The target was a Panacea domain-containing protein from Rhodopseudomonas: MTTFSTAPYDAREIANYLLDYADRKRLDLTQISLLKLIYFCHGWYLVYKERPLIKNEFEAWENGPVVRVVRDAFKHHGKFKIDTRASKFDLLTGEVLAVRPNLLPDDGKFVEEIFDLYQGFGPWDLRDLTHDEGSPWAKLWNSEEVIARFGMRIRDEEIRAHFSLKGIRNSV

The starting binder was a nanobody, numbered here sequentially along its chain: QVQLQESGGGLVQAGGSLRLSCAASGSTISNYLVGWYRQAPGKQREFVAISSSRSTLYAGSVKGRFTISRDNAKNTVYLQMNSLEPEDTAVYYCNVEGGGLNYWGQGTQVTVSA

Here is the predicted structure of the unmutated complex.
């Protein structure tokens, strides 16, 4: 079967797409960069397409928004470049298979445009962009009323609002 | 600290053009995300255009009519606005973001008359 996948995608498909694109551009990605690029792709997709790019939820972690299935797929790389691809278990064959990206062409082009927008930033610069005052992450992480902040869900509505409005509270 | 000064706003008839400028001082903007946002009366601020050194995004409503650019030697961001429509009437804000910081200008009014 050769039909394209459609949004919302499994985040691991987007992750593998970004890694393939980075390889074509001869750029290395770390876990931090990959996770943040997925977040930026999702955030701008919400603004442009008014629907989610990925089906998975973002959670607030110390270093910004995280999609758990992607973090789990690549955590063994530690701080080093990623040289593997996310995979899944095929219940029918009993095999572990690579997730092969098959995005709609327009969505692939969109993901590449977002990659290009951010490619000049290192992993810690990308993290810092997610930490802006008034961002969805910052609202959860810095709330005095939140008892347990690690892993709290970041809602798509908050993400879309932030990317549309850019946190006003950081203005001089 | 980066300080931003917008200019170039004004009154223009539909179909006309304006070029907005945003002069940055205090630090160079070459490695930052730069952008333009606008806020019409009674509406939320909305994304217009954003640029890095390598790529540019535009809101669908302005794509093909507006062009963001930058002149790193003058430390200045531009928004060329062509084929203006009354719906483009708004205060336009320059934004510069990077290094965990987010800077906004004071805004410049653009009014497009029928």
């Amino acid at each position: 079967m050769t039909t394209f996948s459609t949004a919302p995608y499994d985040a691991r498909e987007i992750a593998n797409y970004l890694l393939d694109y980075a390889d074509r551009k001869r750029l290395d990605l770390t876990q931090i960069s990959l996770l943040k690029l997925i977040y930026f792709c999702h955030g701008w997709y919400l603004v442009y397409k008014e629907r989610p790019l990925i089906k998975n939820e973002f959670e607030a972690w110390e270093n910004g928004p995280v999609v758990r299935v992607v973090r789990d797929a690549f955590k063994h790389h530690g701080k080093f470049k990623i040289d593997t691809r996310a995979s899944k278990f095929d219940l029918l064959t009993g095999e572990v298979l690579a997730v092969r990206p098959n995005l709609l062409p327009d969505d692939g082009k969109f993901v590449e445009e977002i990659f290009d927008l951010y490619q000049g930033f290192g992993p810690w610069d990308l993290r810092d962009l997610t930490h802006d005052e008034g961002s969805p992450w910052a609202k959860l992480w810095n709330s005095e009323e939140v008892i347990a902040r690690f892993g709290m869900r970041i809602r798509d509505e908050e993400i879309r609002a932030h990317f549309s409005l850019k946190g006003i509270r950081n203005s001089v | 600290q980066v300080q931003l000064q917008e200019s170039g706003g004004g009154l223009v008839q539909a179909g006309g053009s304006l070029r907005l400028s945003c002069a940055a001082s205090g630090s160079t903007i070459s490695n930052y995300l730069v952008g333009w946002y606008r806020q019409a009366p009674g509406k939320q601020r909305e994304f217009v255009a954003i640029s890095s050194s390598r790529s540019t995004l535009y809101a669908g409503s302005v794509k093909g009519r507006f062009t963001i650019s930058r002149d790193n030697a003058k430390n200045t961001v531009y928004l060329q606005m062509n084929s203006l429509e009354p719906e483009d009437t708004a205060v336009y804000y320059c934004n510069v973001e990077g290094g965990g910081l987010n800077y906004w200008g004071q805004g410049t009014q653009v009014t497009v008359s029928a």

The site was largely helical. The target's W44, Y48, I114 and L117 formed a hydrophobic patch under the nanobody's CDR2, while its Y118, F121 and L129 met CDR1. Charged target residues, including D128, D132 and K166, lay near CDR3.

All the structures and binding effects here were computed, and only experiments could confirm them. Each mutant was made from the baseline, the best design up to that point, and compared with it.

## Mutant 1: I50T and L57Y

The I50T and L57Y variant was predicted to bind far worse. In CDR2, I50 had rested on the target's W44, and L57 on W44, Y48, I114 and L117. The mutant had no reliable docked structure, so neither swap could be singled out.

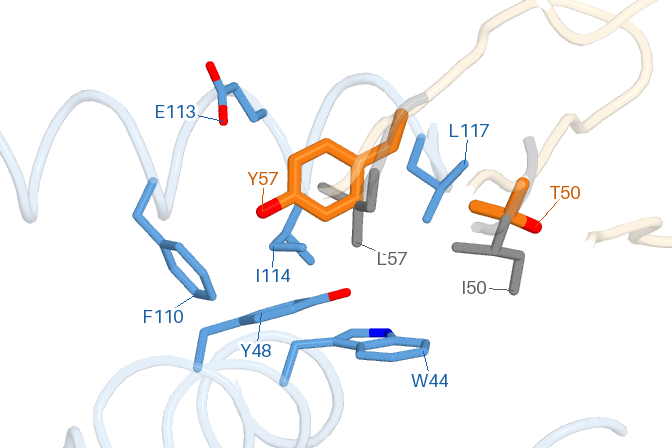
L57Y and I50T near target W44, Y48 and L117, with old side chains gray, new ones orange and target residues blue. Throughout, dashed lines are the polar contacts of just the one model drawn; the discussion ignores those that don't recur across predictions.

## Mutant 2: S52F and S55K

S52F with S55K left the predicted hold much looser. These CDR2 serines had both touched the target's L117, with S52 hydrogen-bonding to its backbone. No dependable binding geometry emerged, perhaps because larger side chains crowded this close approach.

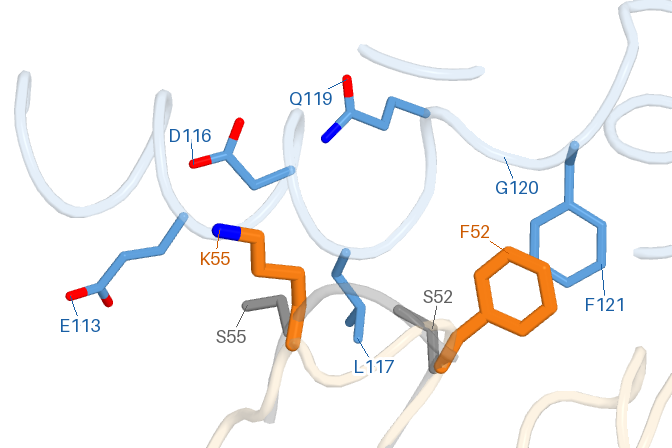
S55K and S52F near target D116, L117 and Q119.

## Mutant 3: L33Q and Y58H

The computed outcome of L33Q with Y58H was a large loss. CDR1's L33 had nestled among the target's L117, Y118, F121 and L129, and the backbone of CDR2's Y58 had hydrogen-bonded to target Y48. Polar glutamine plausibly suited that greasy cluster poorly, but the mutant's placement was too uncertain to tell.

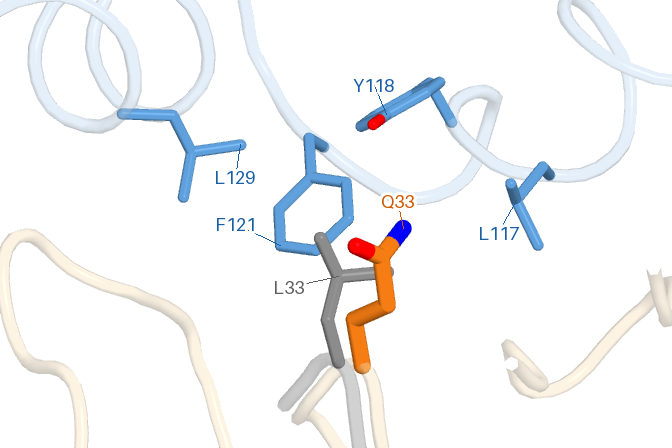
L33Q near target L117, Y118, F121 and L129.

## Mutant 4: L57Q

With L57Q, the modelled hold loosened. Glutamine hydrogen-bonded to the target's E113 and still touched I114, but gave up W44, Y48 and L117. The polar bond apparently could not repay the lost hydrophobic packing.

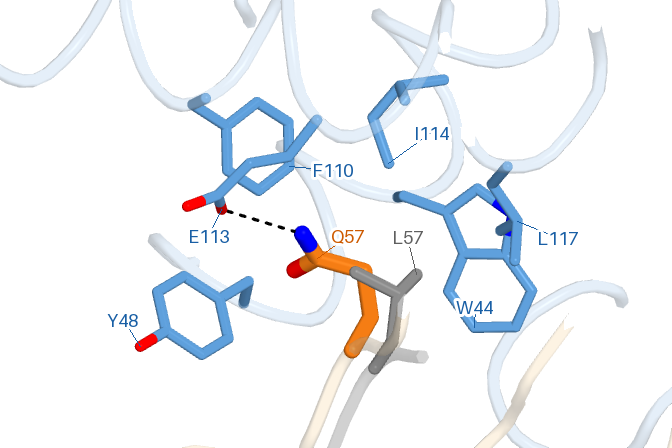
L57Q near target W44, Y48, E113, I114 and L117.

## Mutant 5: Y32I and L57Y

Y32I with L57Y sharply weakened predicted binding. CDR1 position 32 only grazed the target's F121, before and after. Y57 lay against target F110, E113 and I114, away from W44, Y48 and L117. The binder's K63 gained a salt bridge to E113, but its S55 left L117 and its Y58 lost the bond to Y48. CDR2 may have sat less well, though either swap could have been responsible.

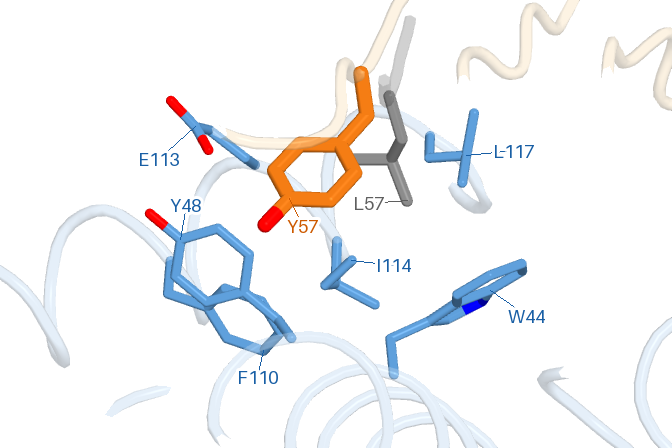
L57Y near target W44, F110, E113 and I114.

## Mutant 6: R54K and N102G

Under R54K and N102G, expected binding was worse. In CDR2, lysine kept arginine's contact with the target's Q119. In CDR3, position 102 traded faint contacts with target D132 and G167 for one with N170. These small shifts did not explain the loss.

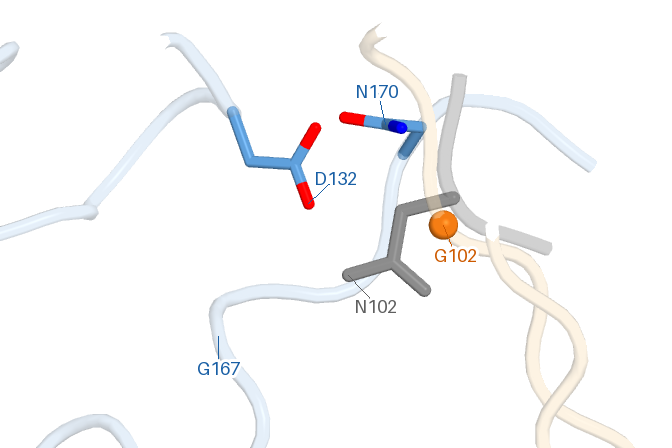
N102G near target D132, G167 and N170.

## Mutant 7: L33T and Y58F

The L33T and Y58F variant was predicted to bind worse. The shorter threonine kept the target's Y118 and F121 but missed L117 and L129. The binder's F58 lost the backbone bond to target Y48, and its L57 slipped off L117. Thinner hydrophobic packing was a likely cause.

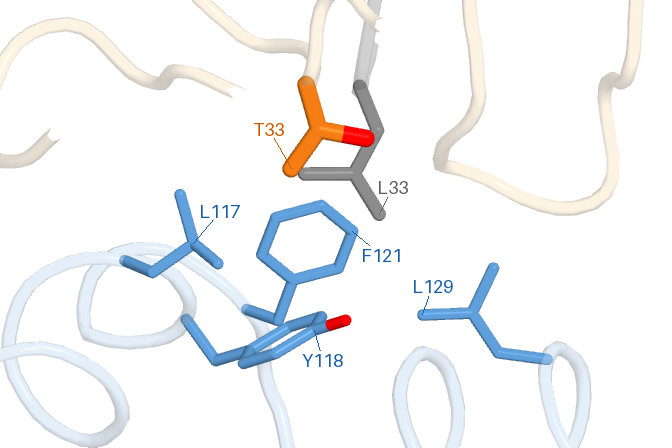
L33T near target L117, Y118, F121 and L129.

## Mutant 8: I50V and L57V

I50V with L57V left the computed hold looser. V50 kept the target's W44 and added L117, but V57 merely brushed I114 and L117, and the binder's Y58 lost its bond to target Y48. Valine seemed too short to span the patch from position 57.

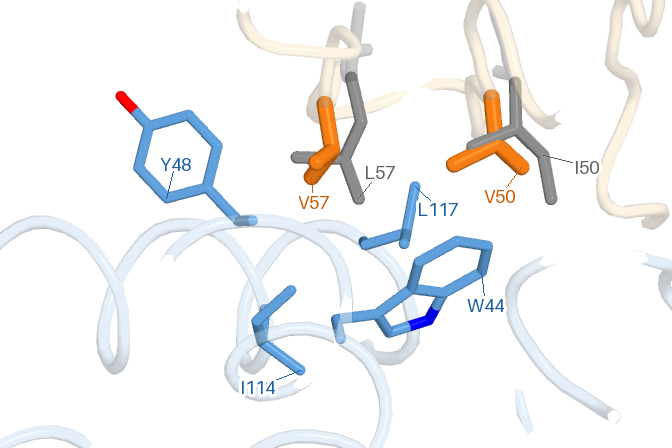
L57V and I50V near target W44, Y48, I114 and L117.

## Mutant 9: S52W

The predicted outcome of S52W was a large loss, with no trustworthy arrangement of the complex. Tryptophan removed the hydroxyl that could bond to the target's L117 backbone and added considerable bulk. Together with the earlier phenylalanine, it suggested little room here.

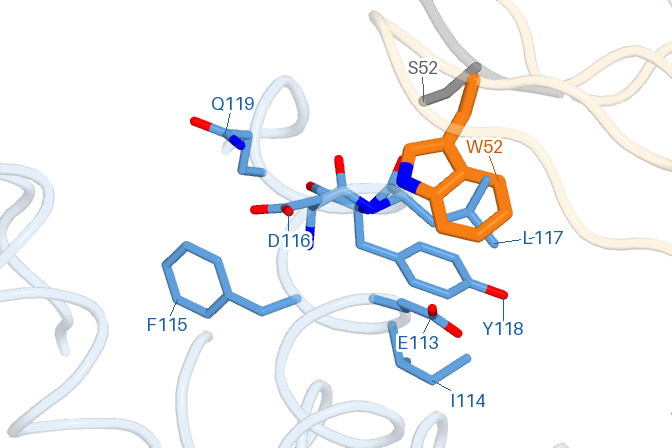
S52W, laid onto the earlier design's pose, near target D116, L117 and Y118.

## Mutant 10: L57D

With L57D, the modelled hold loosened greatly, and the binder found no convincing position. Replacing leucine with a short, charged side chain against the target's W44, Y48, I114 and L117 would probably cost packing and strip water from a carboxylate.

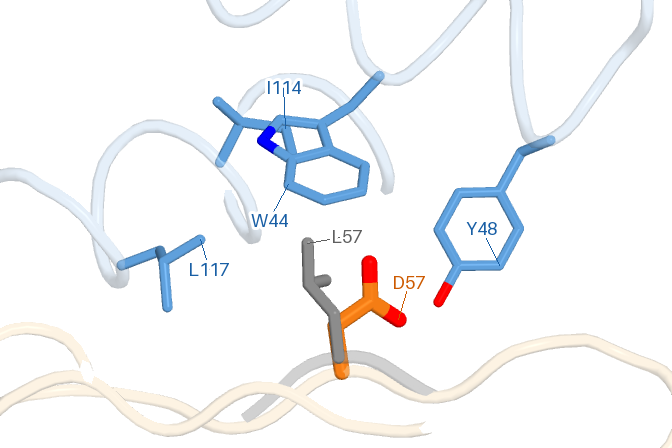
L57D, laid onto the earlier design's pose, near target W44, Y48, I114 and L117.

## Mutant 11: L57V and N102F

L57V with N102F weakened predicted binding. F102 leaned on the target's D132, which asparagine had only grazed, while V57 barely reached target E113 and I114. Valine again appeared to underfill the patch, although it was never tested alone.

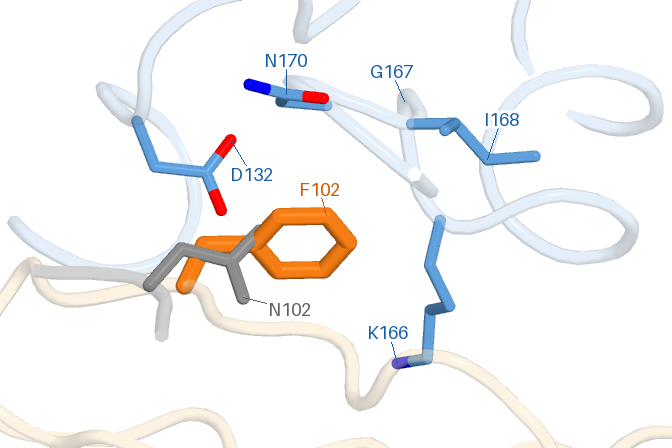
N102F near target D132, K166 and G167.

## Mutant 12: G100R

Under G100R, computed binding was better. This CDR3 glycine had hardly touched the target's D128 and D132. Arginine lay along D128 and formed a salt bridge with it, apparently outweighing the like charge of target R127 nearby. The binder's N102 also gained a hydrogen bond to D132, and its R54 reached target D116. This mutant became the baseline.

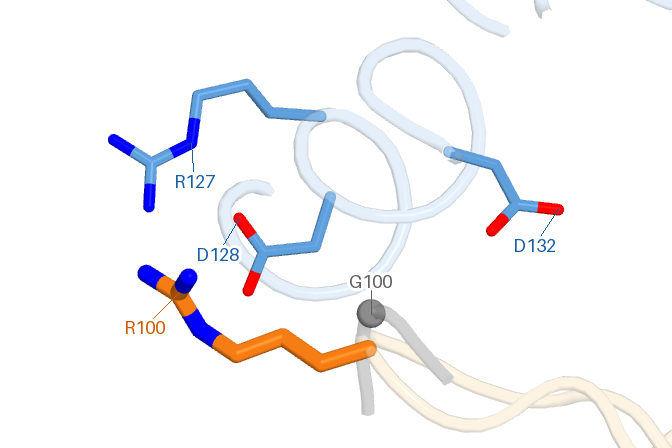
G100R near target R127, D128 and D132.

## Mutant 13: R54H and G98A

The R54H and G98A variant was predicted to bind better. H54 kept the target's Q119 but released D116, and CDR3's A98 lost glycine's faint contacts with target F121 and L129. Elsewhere, the binder's L33 packed on target L129, its E97 packed on K166 and its F47 formed a backbone hydrogen bond with S164, while its S55 lost a bond to the E113 backbone. The benefit may have been indirect and could not be assigned to one swap. Both joined G100R in the baseline.

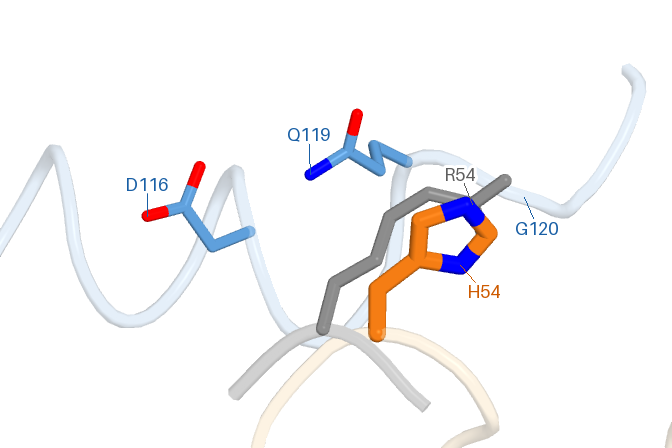
R54H near target D116, Q119 and G120.

## Mutant 14: L57F

L57F left the predicted hold about as it was. Phenylalanine kept the target's W44, I114 and L117 and added Y48 and F110, and the binder's K63 formed a salt bridge to E113. Its Y58, however, lost the bond to Y48. Gains and losses may have cancelled, and the baseline kept leucine.

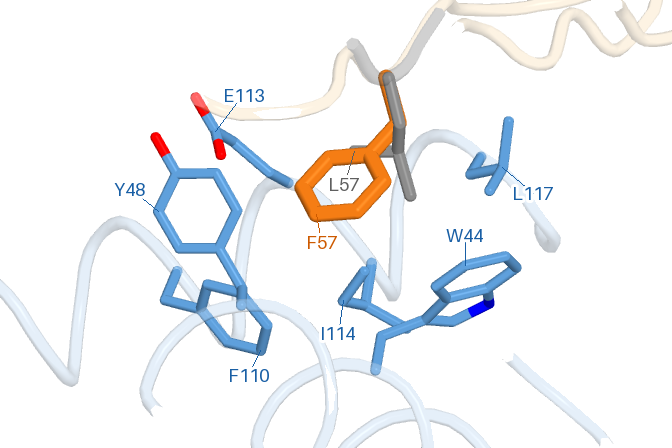
L57F near target W44, Y48, F110, I114 and L117.

## Mutant 15: I50W

The modelled outcome of I50W was a large loss. Tryptophan kept the target's W44 and L117 and reached K166, but the binder's F47 lost its bond to target S164, and its E97 stopped packing on K166. The big ring probably disturbed these neighboring contacts.

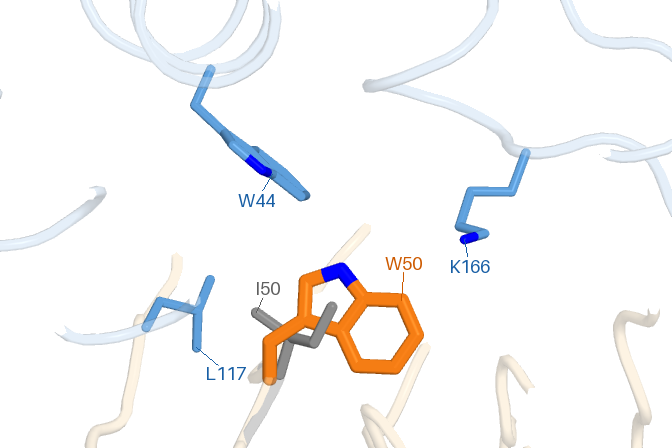
I50W near target W44, L117 and K166.

## Mutant 16: L57Y and Y58F

With L57Y and Y58F, the predicted hold tightened. Y57 kept the target's W44 and I114 and exchanged L117 for F110, while F58 made no lasting contact. The binder's S55 gained hydrogen bonds to the target backbone at D116 and L117, and its K63 a salt bridge to E113, plausibly offsetting the lost bond to Y48. Both swaps were kept. Each had appeared in losing mutants, so their value seemed to depend on the partner swap or the baseline.

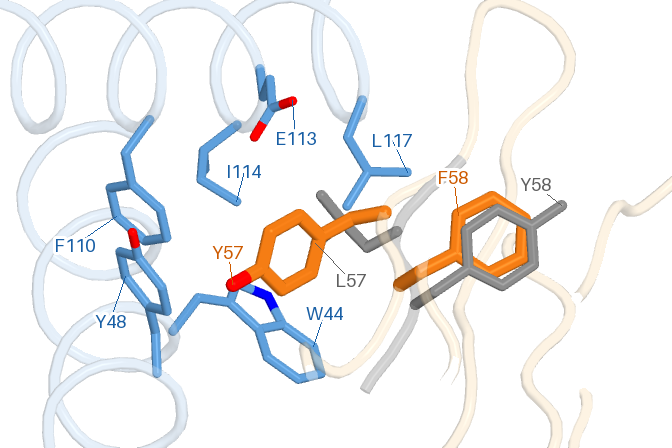
L57Y and Y58F near target W44, Y48, F110, E113 and I114.

## The resulting design

The best design carried R54H, L57Y, Y58F, G98A and G100R. It was predicted to bind far better than the starting nanobody, with a confidently modelled interface.

Its sequence was: QVQLQESGGGLVQAGGSLRLSCAASGSTISNYLVGWYRQAPGKQREFVAISSSHSTYFAGSVKGRFTISRDNAKNTVYLQMNSLEPEDTAVYYCNVEAGRLNYWGQGTQVTVSA

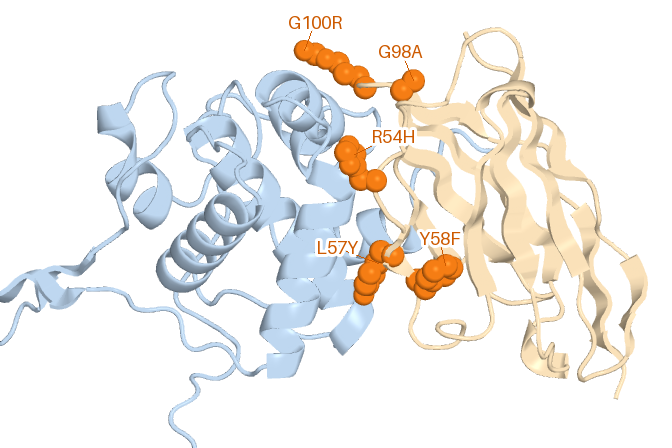
The whole final complex, with the target pale blue, the binder pale orange and side chains that differ from the start as orange spheres.

## What the target wanted

The predictions favored hydrophobic cover for the target's helices. That meant leucine at binder position 33, against target L117, Y118, F121 and L129, and isoleucine at 50, against W44 and L117. Position 57 suited leucine or phenylalanine, or tyrosine in the right context, against target W44 and I114.

Around this core, they favored small serines at binder positions 52 and 55, bonding to the target backbone at D116 and L117. The best design also paired charges, with binder R100 on target D128, E97 on K166 and K63 on E113, though only R100 was tested directly.

The predictions disfavored tryptophan at binder position 50, bulky rings at 52, and glutamine or aspartate at 57. Valine at 57 and polar residues at 33 also fared poorly, although only in paired swaps.